# Mutating a minibinder against rat TIFA

The target is TRAF-interacting protein with FHA domain-containing protein A (TIFA), from Rattus norvegicus.

Target sequence: MSTFEDADTEETVTCLQMTIYHPGQLQSGIFKSIRFCSKEKFPSIEVVKFGRNSNMCQYTFQDKQVSRVQFALQPFKQFNSSVLSFEIKNMSKKTSLMVDNQELGYLNKMDLPYKCMLRFGEYQFLLQKEDGESVESFETQFILSPRPLLQENNWPTQSPIPEDGVYSSYFTHRSSPAEMDENEL

Starting binder: DIEEMKEILRIIYSELAEILAALRAMDKATDSSDAKRALKALERDTIILMLEVRYLQGIVDALDNNQ

Predicted complex (target, then binder):
């Protein structure tokens, strides 16, 4: 009857993949404490803090321009959800934290999108959350980017106009600017 | 009033953390595989409640910021 239950007991865990860049990353040793490529596992009740102070943070940057605690990622779960969510909070009085186009001042917070660009100072993080089956733990993984992640990325969306060239249309999904129009003013 | 709600949630979270610690201690002291399975299920439920309390704390904080 329940042979299926005995077949596989391993659950996948949520992974926060963080691709990071800083223009001084090769010369200043700011990422000396960061282990790249490998995954690190945390219990889901752990709050992951980033900053300069190794006693207060799980991940440290060796950079005096970074606050002792710069920002934090706190796991949480909505009542009817089967997946782990995260809240991001700016802990720095010195710098704002940009999450895509949202600016977070000191102690301001928001729910972490599945994919977003974090920026503070000259740091750039592309964060991508891959959901897992377990809510009891999660993983982090850092990837070092050899080049800037942002390149004046305020360009309009570049998705191809569907089709159809010739046309047009569509509207909706933001895909195209049909212009005049409606890139909406 | 909002400060009272924040304090209540802090207390509930703290009590759940004590329950989690107790469950982990019982798991260490237990040799039965059936009992360990039951303790792990309770541990999972306790963790889920703690994560859900964090969700409620976020809601209360958002209400405070709207005041």
């Amino acid at each position: 009857m329940s042979t299926f239950e005995d077949a596989d007991t391993e659950e996948t865990v949520t992974c926060l993949q963080m691709t990071i860049y800083h223009p001084g990353q090769l010369q200043s040793g700011i990422f000396k404490s960061i282990r790249f490529c490998s995954k690190e596992k945390f219990p889901s009740i752990e709050v992951v803090k980033f900053g300069r102070n190794s006693n207060m943070c799980q991940y440290t940057f060796q950079d005096k321009q970074v606050s002792r605690v710069q920002f934090a990622l706190q796991p949480f779960k909505q009542f009817n959800s089967s997946v782990l969510s995260f809240e991001i909070k700016n802990m720095s009085k010195k710098t704002s934290l940009m999450v895509d186009n949202q600016e977070l001042g000191y102690l301001n917070k928001m729910d972490l999108p599945y994919k977003c660009m974090l920026r503070f100072g000259e740091y750039q993080f592309l964060l991508q959350k891959e959901d897992g089956e377990s809510v009891e733990s999660f993983e982090t993984q850092f990837i070092l980017s050899p080049r800037p992640l942002l390149q004046e990325n305020n360009w309009p969306t570049q998705s191809p106009i569907p089709e159809d060239g010739v046309y047009s249309s569509y509207f909706t999904h933001r895909s195209s600017p049909a212009e005049m129009d409606e890139n909406e003013l | 009033d909002i400060e009272e709600m924040k304090e209540i949630l802090r207390i509930i979270y703290s009590e759940l953390a004590e329950i989690l610690a107790a469950l982990r201690a019982m798991d260490k002291a237990t040799d039965s595989s059936d009992a360990k399975r039951a303790l792990k299920a309770l541990e999972r439920d306790t963790i889920i409640l703690m994560l859900e309390v964090r969700y409620l704390q976020g809601i209360v904080d958002a209400l405070d910021n709207n005041q």

All structures and binding effects here are computed predictions, not measurements.

## Trial 1

Ile2→Asn, Glu15→Lys and Glu52→Gln are together predicted to leave binding essentially unchanged, so the starting design remains the parent. Positions 2 and 15, in the binder's helix 1, have no lasting target contact before or after. In helix 2, Gln52 still rests against target Lys77 and Phe79, but the neutral amide gives up the salt bridge to Lys77. Binder Tyr55 also loses touch with Phe79. Neither interaction appears essential.

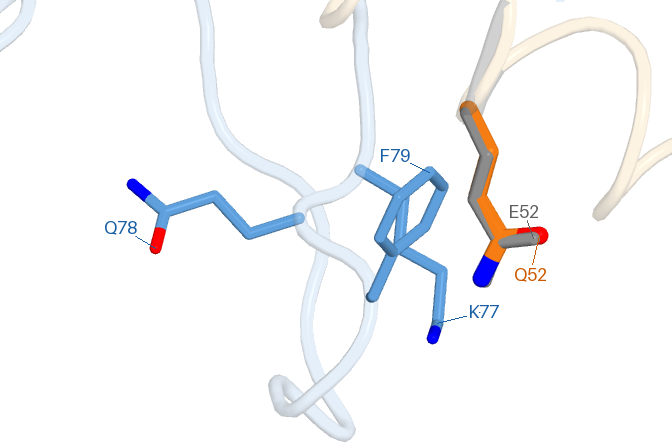
Glu52→Gln beside target Lys77 and Phe79, with the old binder overlaid on the new pose (old side chain gray, new orange, target residues blue). Throughout, dashed lines are the polar contacts of just the one model drawn; the text follows the consensus of the predictions, so the two can differ.

## Trial 2

The mutations Glu18→Ala, Asp34→Glu and Asn66→Gln are predicted to weaken binding sharply, and are dropped. They lie in helix 1, helix 2 and the terminal loop, respectively. None of the original residues steadily touches the target, and the variant cannot be reliably placed, so the contacts do not explain the loss.

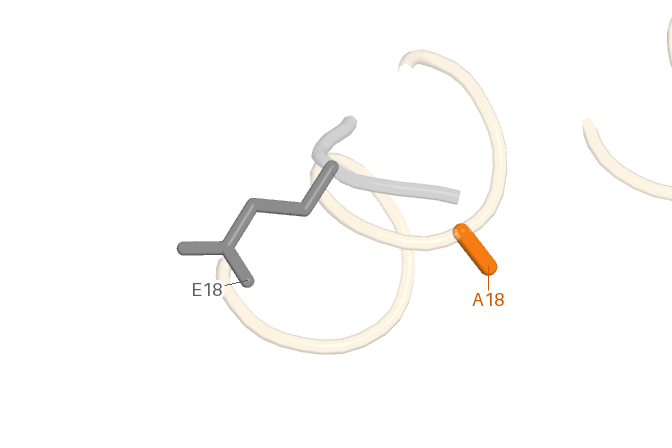
Glu18→Ala overlaid on the parent's pose, with no target residue near enough to draw.

## Trial 3

Combining Lys28→Arg, Glu43→Gln and Arg44→Lys is predicted to strengthen binding, and this variant becomes the parent. Position 28 in helix 1 and position 43 in helix 2 make no persistent target contact in either form. Lys44 lies against target Glu136, as the arginine does, but lacks its salt bridge to target Glu11. A lost interaction does not account for the gain, and no single mutation can be credited.

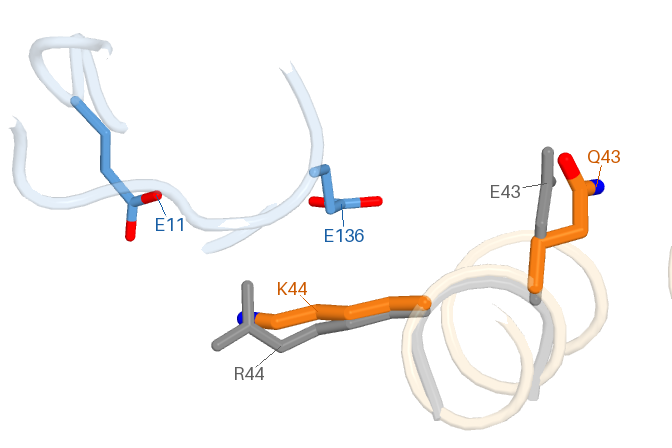
Arg44→Lys and Glu43→Gln, with target Glu11 and Glu136.

## Trial 4

Tyr13→Leu, Ile47→Tyr and Glu52→Asp are predicted to impair binding severely. In the parent, which is kept, Tyr13 grazes target Ile45, Ile47 packs against it, and Glu52 pairs with target Lys77. The variant has no dependable pose. Tyrosine may be too bulky for the isoleucine's place, while the shorter aspartate may lose packing that both glutamate and glutamine provide.

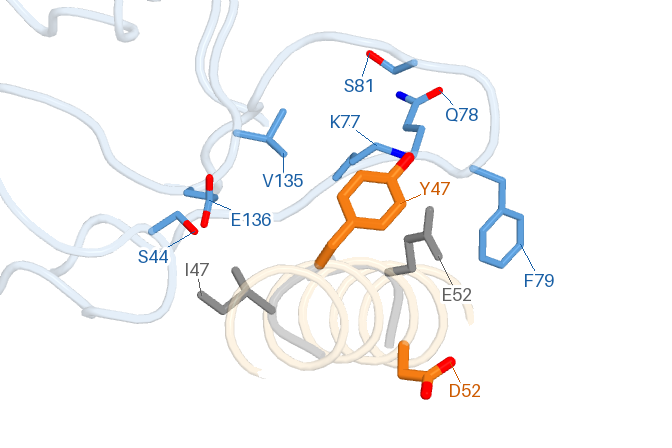
Ile47→Tyr and Glu52→Asp on the parent's pose, near target Ser44, Lys77, Phe79 and Val135.

## Trial 5

With Asp27→Glu, Asp34→Glu and Glu52→Gln, predicted binding stays about level, and the parent stands. Positions 27 and 34 remain without stable target contacts. Gln52 keeps target Phe79 but loses both the packing and the salt bridge with Lys77, again suggesting that this charge pair is dispensable. Asp34→Glu is tolerated here, so it is unlikely to explain trial 2 alone.

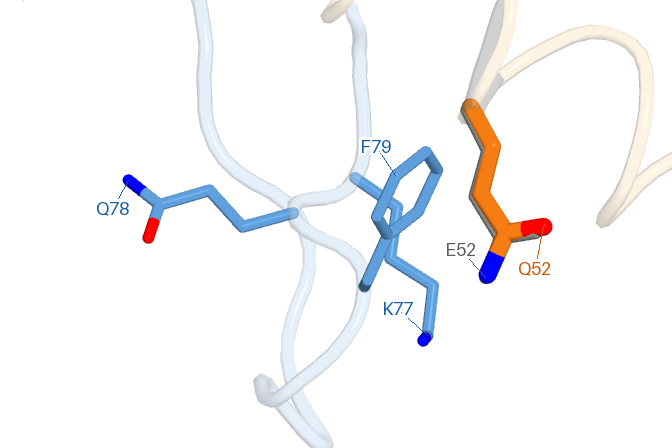
Glu52→Gln next to target Lys77, Gln78 and Phe79.

## Trial 6

Ile47→Glu, Arg54→Ala and Leu56→Phe, all in helix 2, are predicted to weaken binding greatly and are discarded. The parent's Arg54 hydrogen-bonds to the backbone of target Ile45 and Pro75 and lies against Ile45 and Gln74. Alanine's side chain cannot make those bonds. Glu47 would also put a charge beside nonpolar Ile45, and Phe56 would add bulk where leucine meets target Phe79. Without a trustworthy model of the complex, any of these could be responsible.

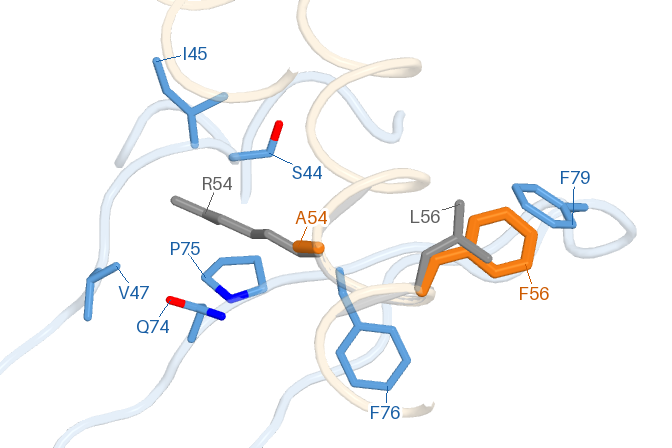
Arg54→Ala and Leu56→Phe on the parent's pose, with target Ile45, Gln74, Pro75 and Phe79.

## Trial 7

The set Tyr13→Trp, Arg54→Gln and Tyr55→Phe is predicted to impair binding heavily, leaving the parent in place. No clear binding mode emerges. Glutamine can donate hydrogen bonds, but may be too short to reach the target backbone as Arg54 does. Phe55 keeps the ring that Tyr55 sets against target Phe76, Gln78 and Phe79 but lacks the hydroxyl, and Trp13 enlarges a residue at the edge of target Ile45.

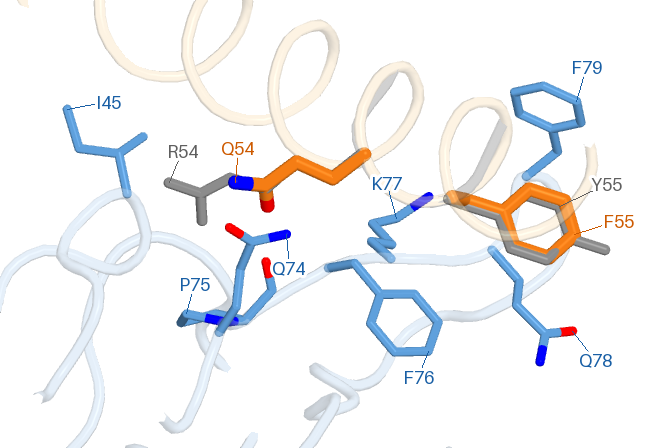
Arg54→Gln and Tyr55→Phe on the parent's pose, beside target Ile45, Pro75, Phe76 and Gln78.

## Trial 8

Met50→Phe, Leu51→Phe and Tyr55→Arg are predicted to weaken binding drastically, and none is kept. The parent's Leu51 nestles among target Ser44, Pro75, Phe76, Lys77 and Leu84, with a main-chain hydrogen bond to the backbone of Lys77. A phenyl ring may not fit there and could push the backbones apart. The variant also alters Met50, which touches target Ile45, and removes the aromatic ring at 55. Its own contacts are uncertain.

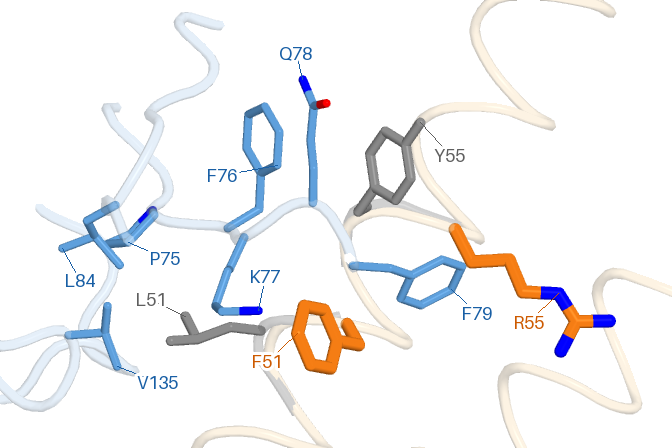
Leu51→Phe and Tyr55→Arg on the parent's pose, among target Phe76, Lys77, Phe79 and Leu84.

## Trial 9

Introducing Arg54→Trp, Leu56→Ala and Gly58→Asp is predicted to impair binding severely, so the parent is retained. The variant finds no convincing placement. A rigid indole probably cannot reproduce arginine's hydrogen bonds, and alanine offers target Phe79 less surface than leucine. Binder Gly58 just brushes target Glu87, so an aspartate there could bring like charges together.

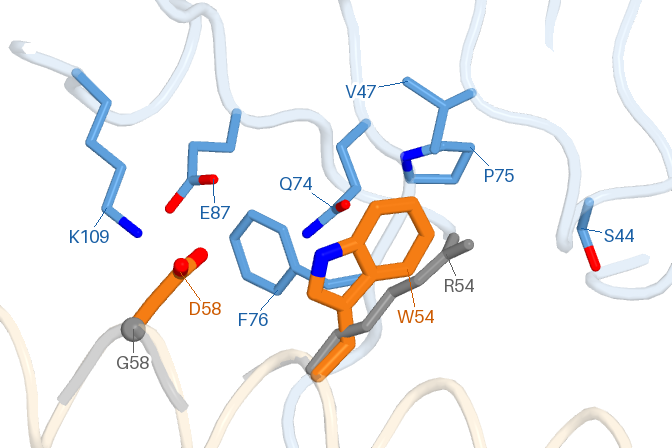
Arg54→Trp and Gly58→Asp on the parent's pose, with target Gln74, Pro75, Glu87 and Lys109.

## Trial 10

Met50→Trp, Arg54→Met and Tyr55→Ser are predicted to weaken binding by a wide margin and are set aside. The modelled pose is doubtful, but the parent suggests possible causes. Methionine at 54 is long and flexible, yet has no side-chain donor for the target backbone. Serine cannot cover target Phe76 and Phe79 as tyrosine does, and Trp50 may crowd target Ile45.

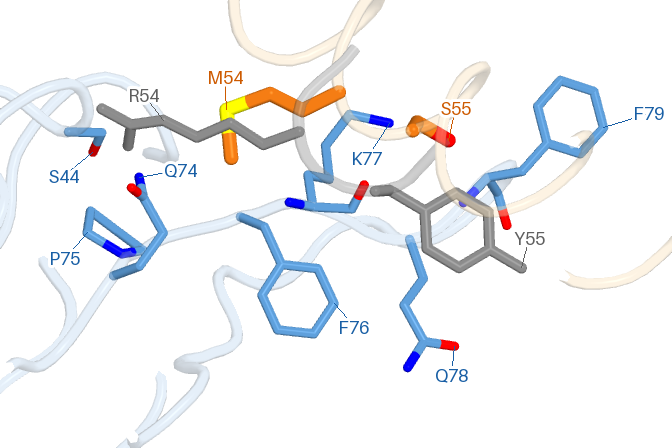
Arg54→Met and Tyr55→Ser, with target Gln74, Pro75, Phe76 and Phe79.

## Trial 11

Together, Leu51→Tyr, Tyr55→Lys and Gly58→His are predicted to impair binding greatly, and the parent carries on. The new contacts cannot be read with confidence. Tyr51 would force a large, polar-tipped ring into the leucine's niche, Lys55 would give up aromatic packing against target Phe76 and Phe79, and His58 would add bulk near target Glu87.

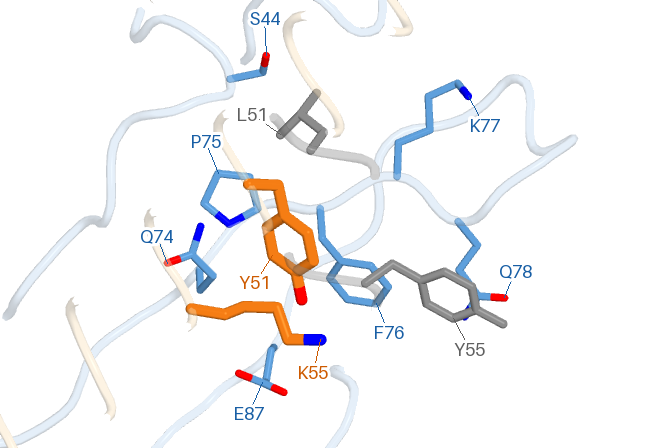
Leu51→Tyr and Tyr55→Lys, with target Ser44, Pro75, Phe76 and Lys77.

## Trial 12

The variant carrying Tyr13→Ile, Met50→Ile and Leu51→Ala is predicted to bind far more weakly and is not adopted. Its position on the target is unresolved. Alanine could still hydrogen-bond through its backbone to target Lys77, but would leave the leucine's niche largely empty. The other mutations both reshape the surface facing target Ile45 and may share the blame.

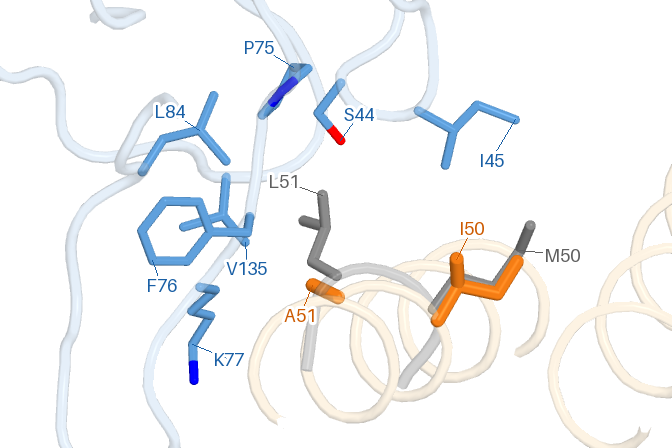
Leu51→Ala and Met50→Ile on the parent's pose, near target Ile45, Pro75, Lys77 and Leu84.

## Trial 13

Leu20→Phe, Arg54→Tyr and Asp61→Lys are predicted to weaken binding sharply; the parent is unchanged. Its Asp61 forms a salt bridge with target Lys109, so reversing the charge could turn attraction into repulsion. Tyr54 is unlikely to match arginine's hydrogen bonding, and Phe20 enlarges a helix 1 residue that only skims target Ile45. No reliable pose is available to test these ideas.

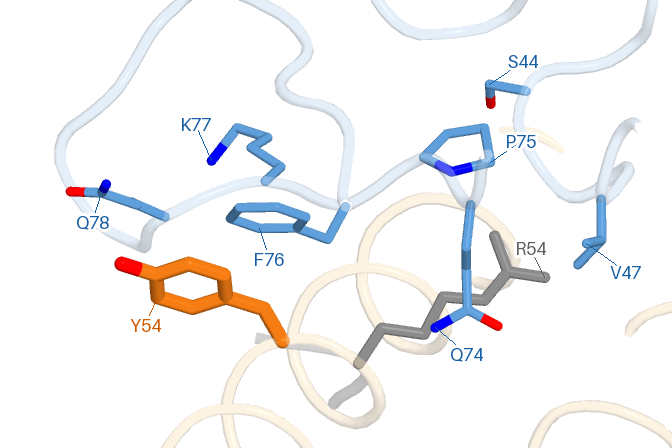
Arg54→Tyr on the parent's pose, beside target Gln74, Pro75 and Phe76.

## Trial 14

The combination of Lys44→Tyr, Met50→Arg and Glu52→Gln is predicted to impair binding heavily and is rejected. The complex is poorly defined. Since Gln52 is tolerated in trials 1 and 5, suspicion falls on the other mutations. Tyr44 removes a positive charge next to target Glu136, while Arg50 introduces one where methionine meets the hydrophobic target Ile45.

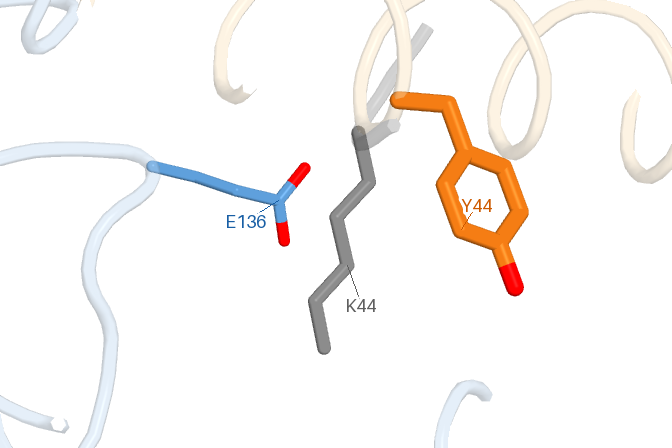
Lys44→Tyr on the parent's pose, next to target Glu136.

## Trial 15

Arg24→His, Ile48→Thr and Leu51→Asn are predicted to weaken binding severely and go no further. In the parent, Arg24 of helix 1 lightly touches target Pro43 and Ile45, and Ile48 rests on target Lys77 and Val135. Thr48 and Asn51 put polar groups where nonpolar side chains cover the target. Burying them is probably costly, although the variant yields no firm pose to show it.

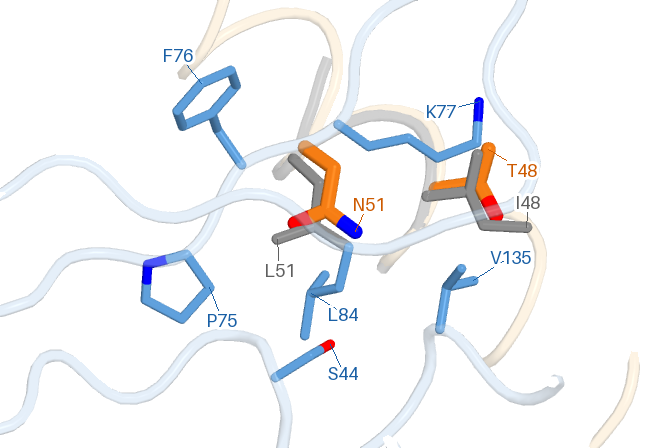
Leu51→Asn and Ile48→Thr on the parent's pose, with target Phe76, Lys77, Leu84 and Val135.

## Trial 16

Applying Arg37→Trp, Glu52→Gln and Arg54→Tyr is predicted to impair binding drastically, and the parent stays. Again the binder cannot be placed with certainty. Arg37 has no sustained target contact and Gln52 is tolerated elsewhere, so losing Arg54's bonds to the target backbone is the likeliest cause, though an effect of Trp37 is not excluded.

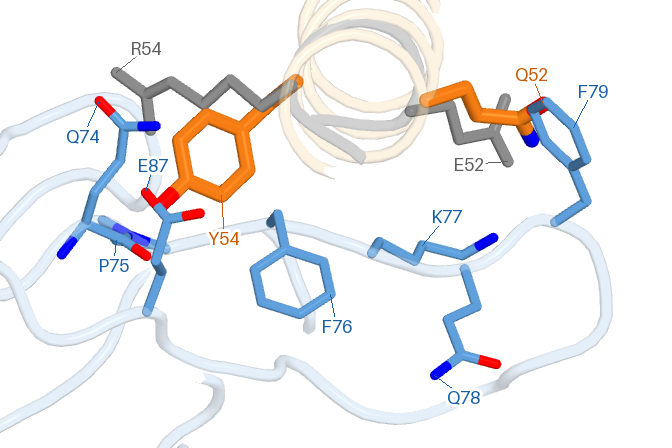
Arg54→Tyr and Glu52→Gln on the parent's pose, near target Gln74, Pro75, Lys77 and Phe79.

## Trial 17

Asp1→Ser, Lys44→Arg and Leu49→Lys are predicted to improve binding, and all are carried forward. Arg44 keeps the packing against target Glu136 and adds salt bridges to Glu11 and Glu136, plausibly because its broad guanidinium group can span both carboxylates. Position 1 at the N-terminus and position 49 in helix 2 have no regular target contact before or after. The bridges may help, but arginine is not tested alone, and trial 3 gains while removing it.

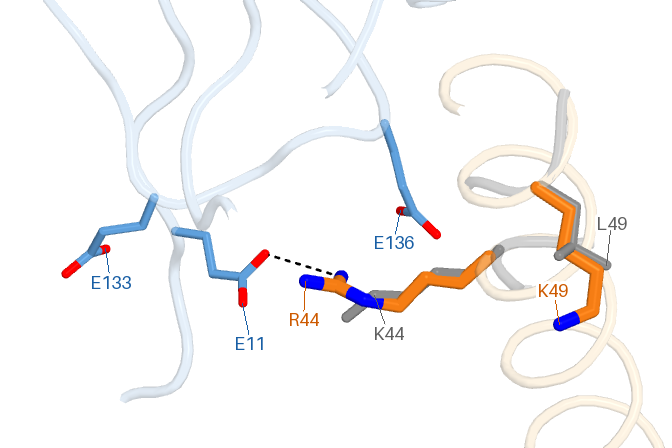
Lys44→Arg and Leu49→Lys, with target Glu11, Glu133 and Glu136.

## Final design

The best design is the trial 17 variant: SIEEMKEILRIIYSELAEILAALRAMDRATDSSDAKRALKALQRDTIIKMLEVRYLQGIVDALDNNQ

It is predicted to bind far more strongly than the start, with a confidently modelled interface. Position 44 is back to arginine, leaving Asp1→Ser, Lys28→Arg, Glu43→Gln and Leu49→Lys as the net mutations. None steadily contacts the target, so their effect may be indirect, perhaps through a more positive overall charge. The starting contacts persist, while binder Arg44 gains a salt bridge to target Glu136 and binder Arg54 gains packing on target Phe76.

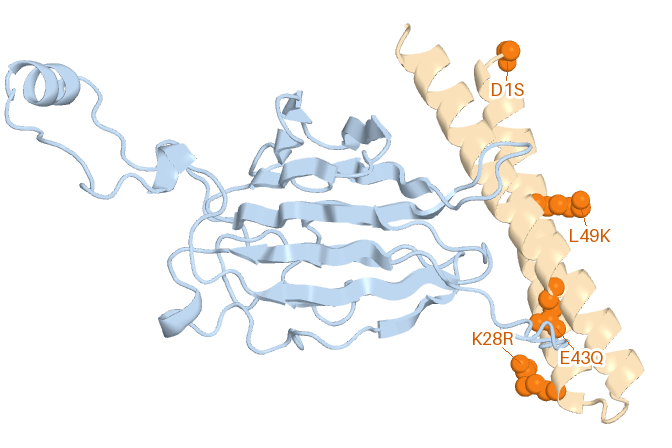
The final complex, with the target pale blue, the binder pale orange and side chains that differ from the start as orange spheres.

## What this target wants from a binder

The predictions favor a helix laid along target residues Gln74 to Phe79 and against Ile45. At its center, binder position 51 suits a medium-sized aliphatic side chain, leucine; 54 suits an arginine that reaches the target backbone; and 55 suits a tyrosine against target Phe76, Gln78 and Phe79. Nonpolar Ile48, Met50 and Leu56 extend the packing. At the edges, the favored designs match charges, with binder Arg44 facing target Glu11 and Glu136, and binder Asp61 facing target Lys109. Position 44 also accepts lysine, and 52 accepts glutamate or glutamine.

The predictions argue against replacing Arg54, making position 51 bulkier, smaller or polar, removing the ring at 55, or putting charge against target Ile45. These cautions are inferred from combined mutations, and even changes away from the interface can shift predicted binding in either direction.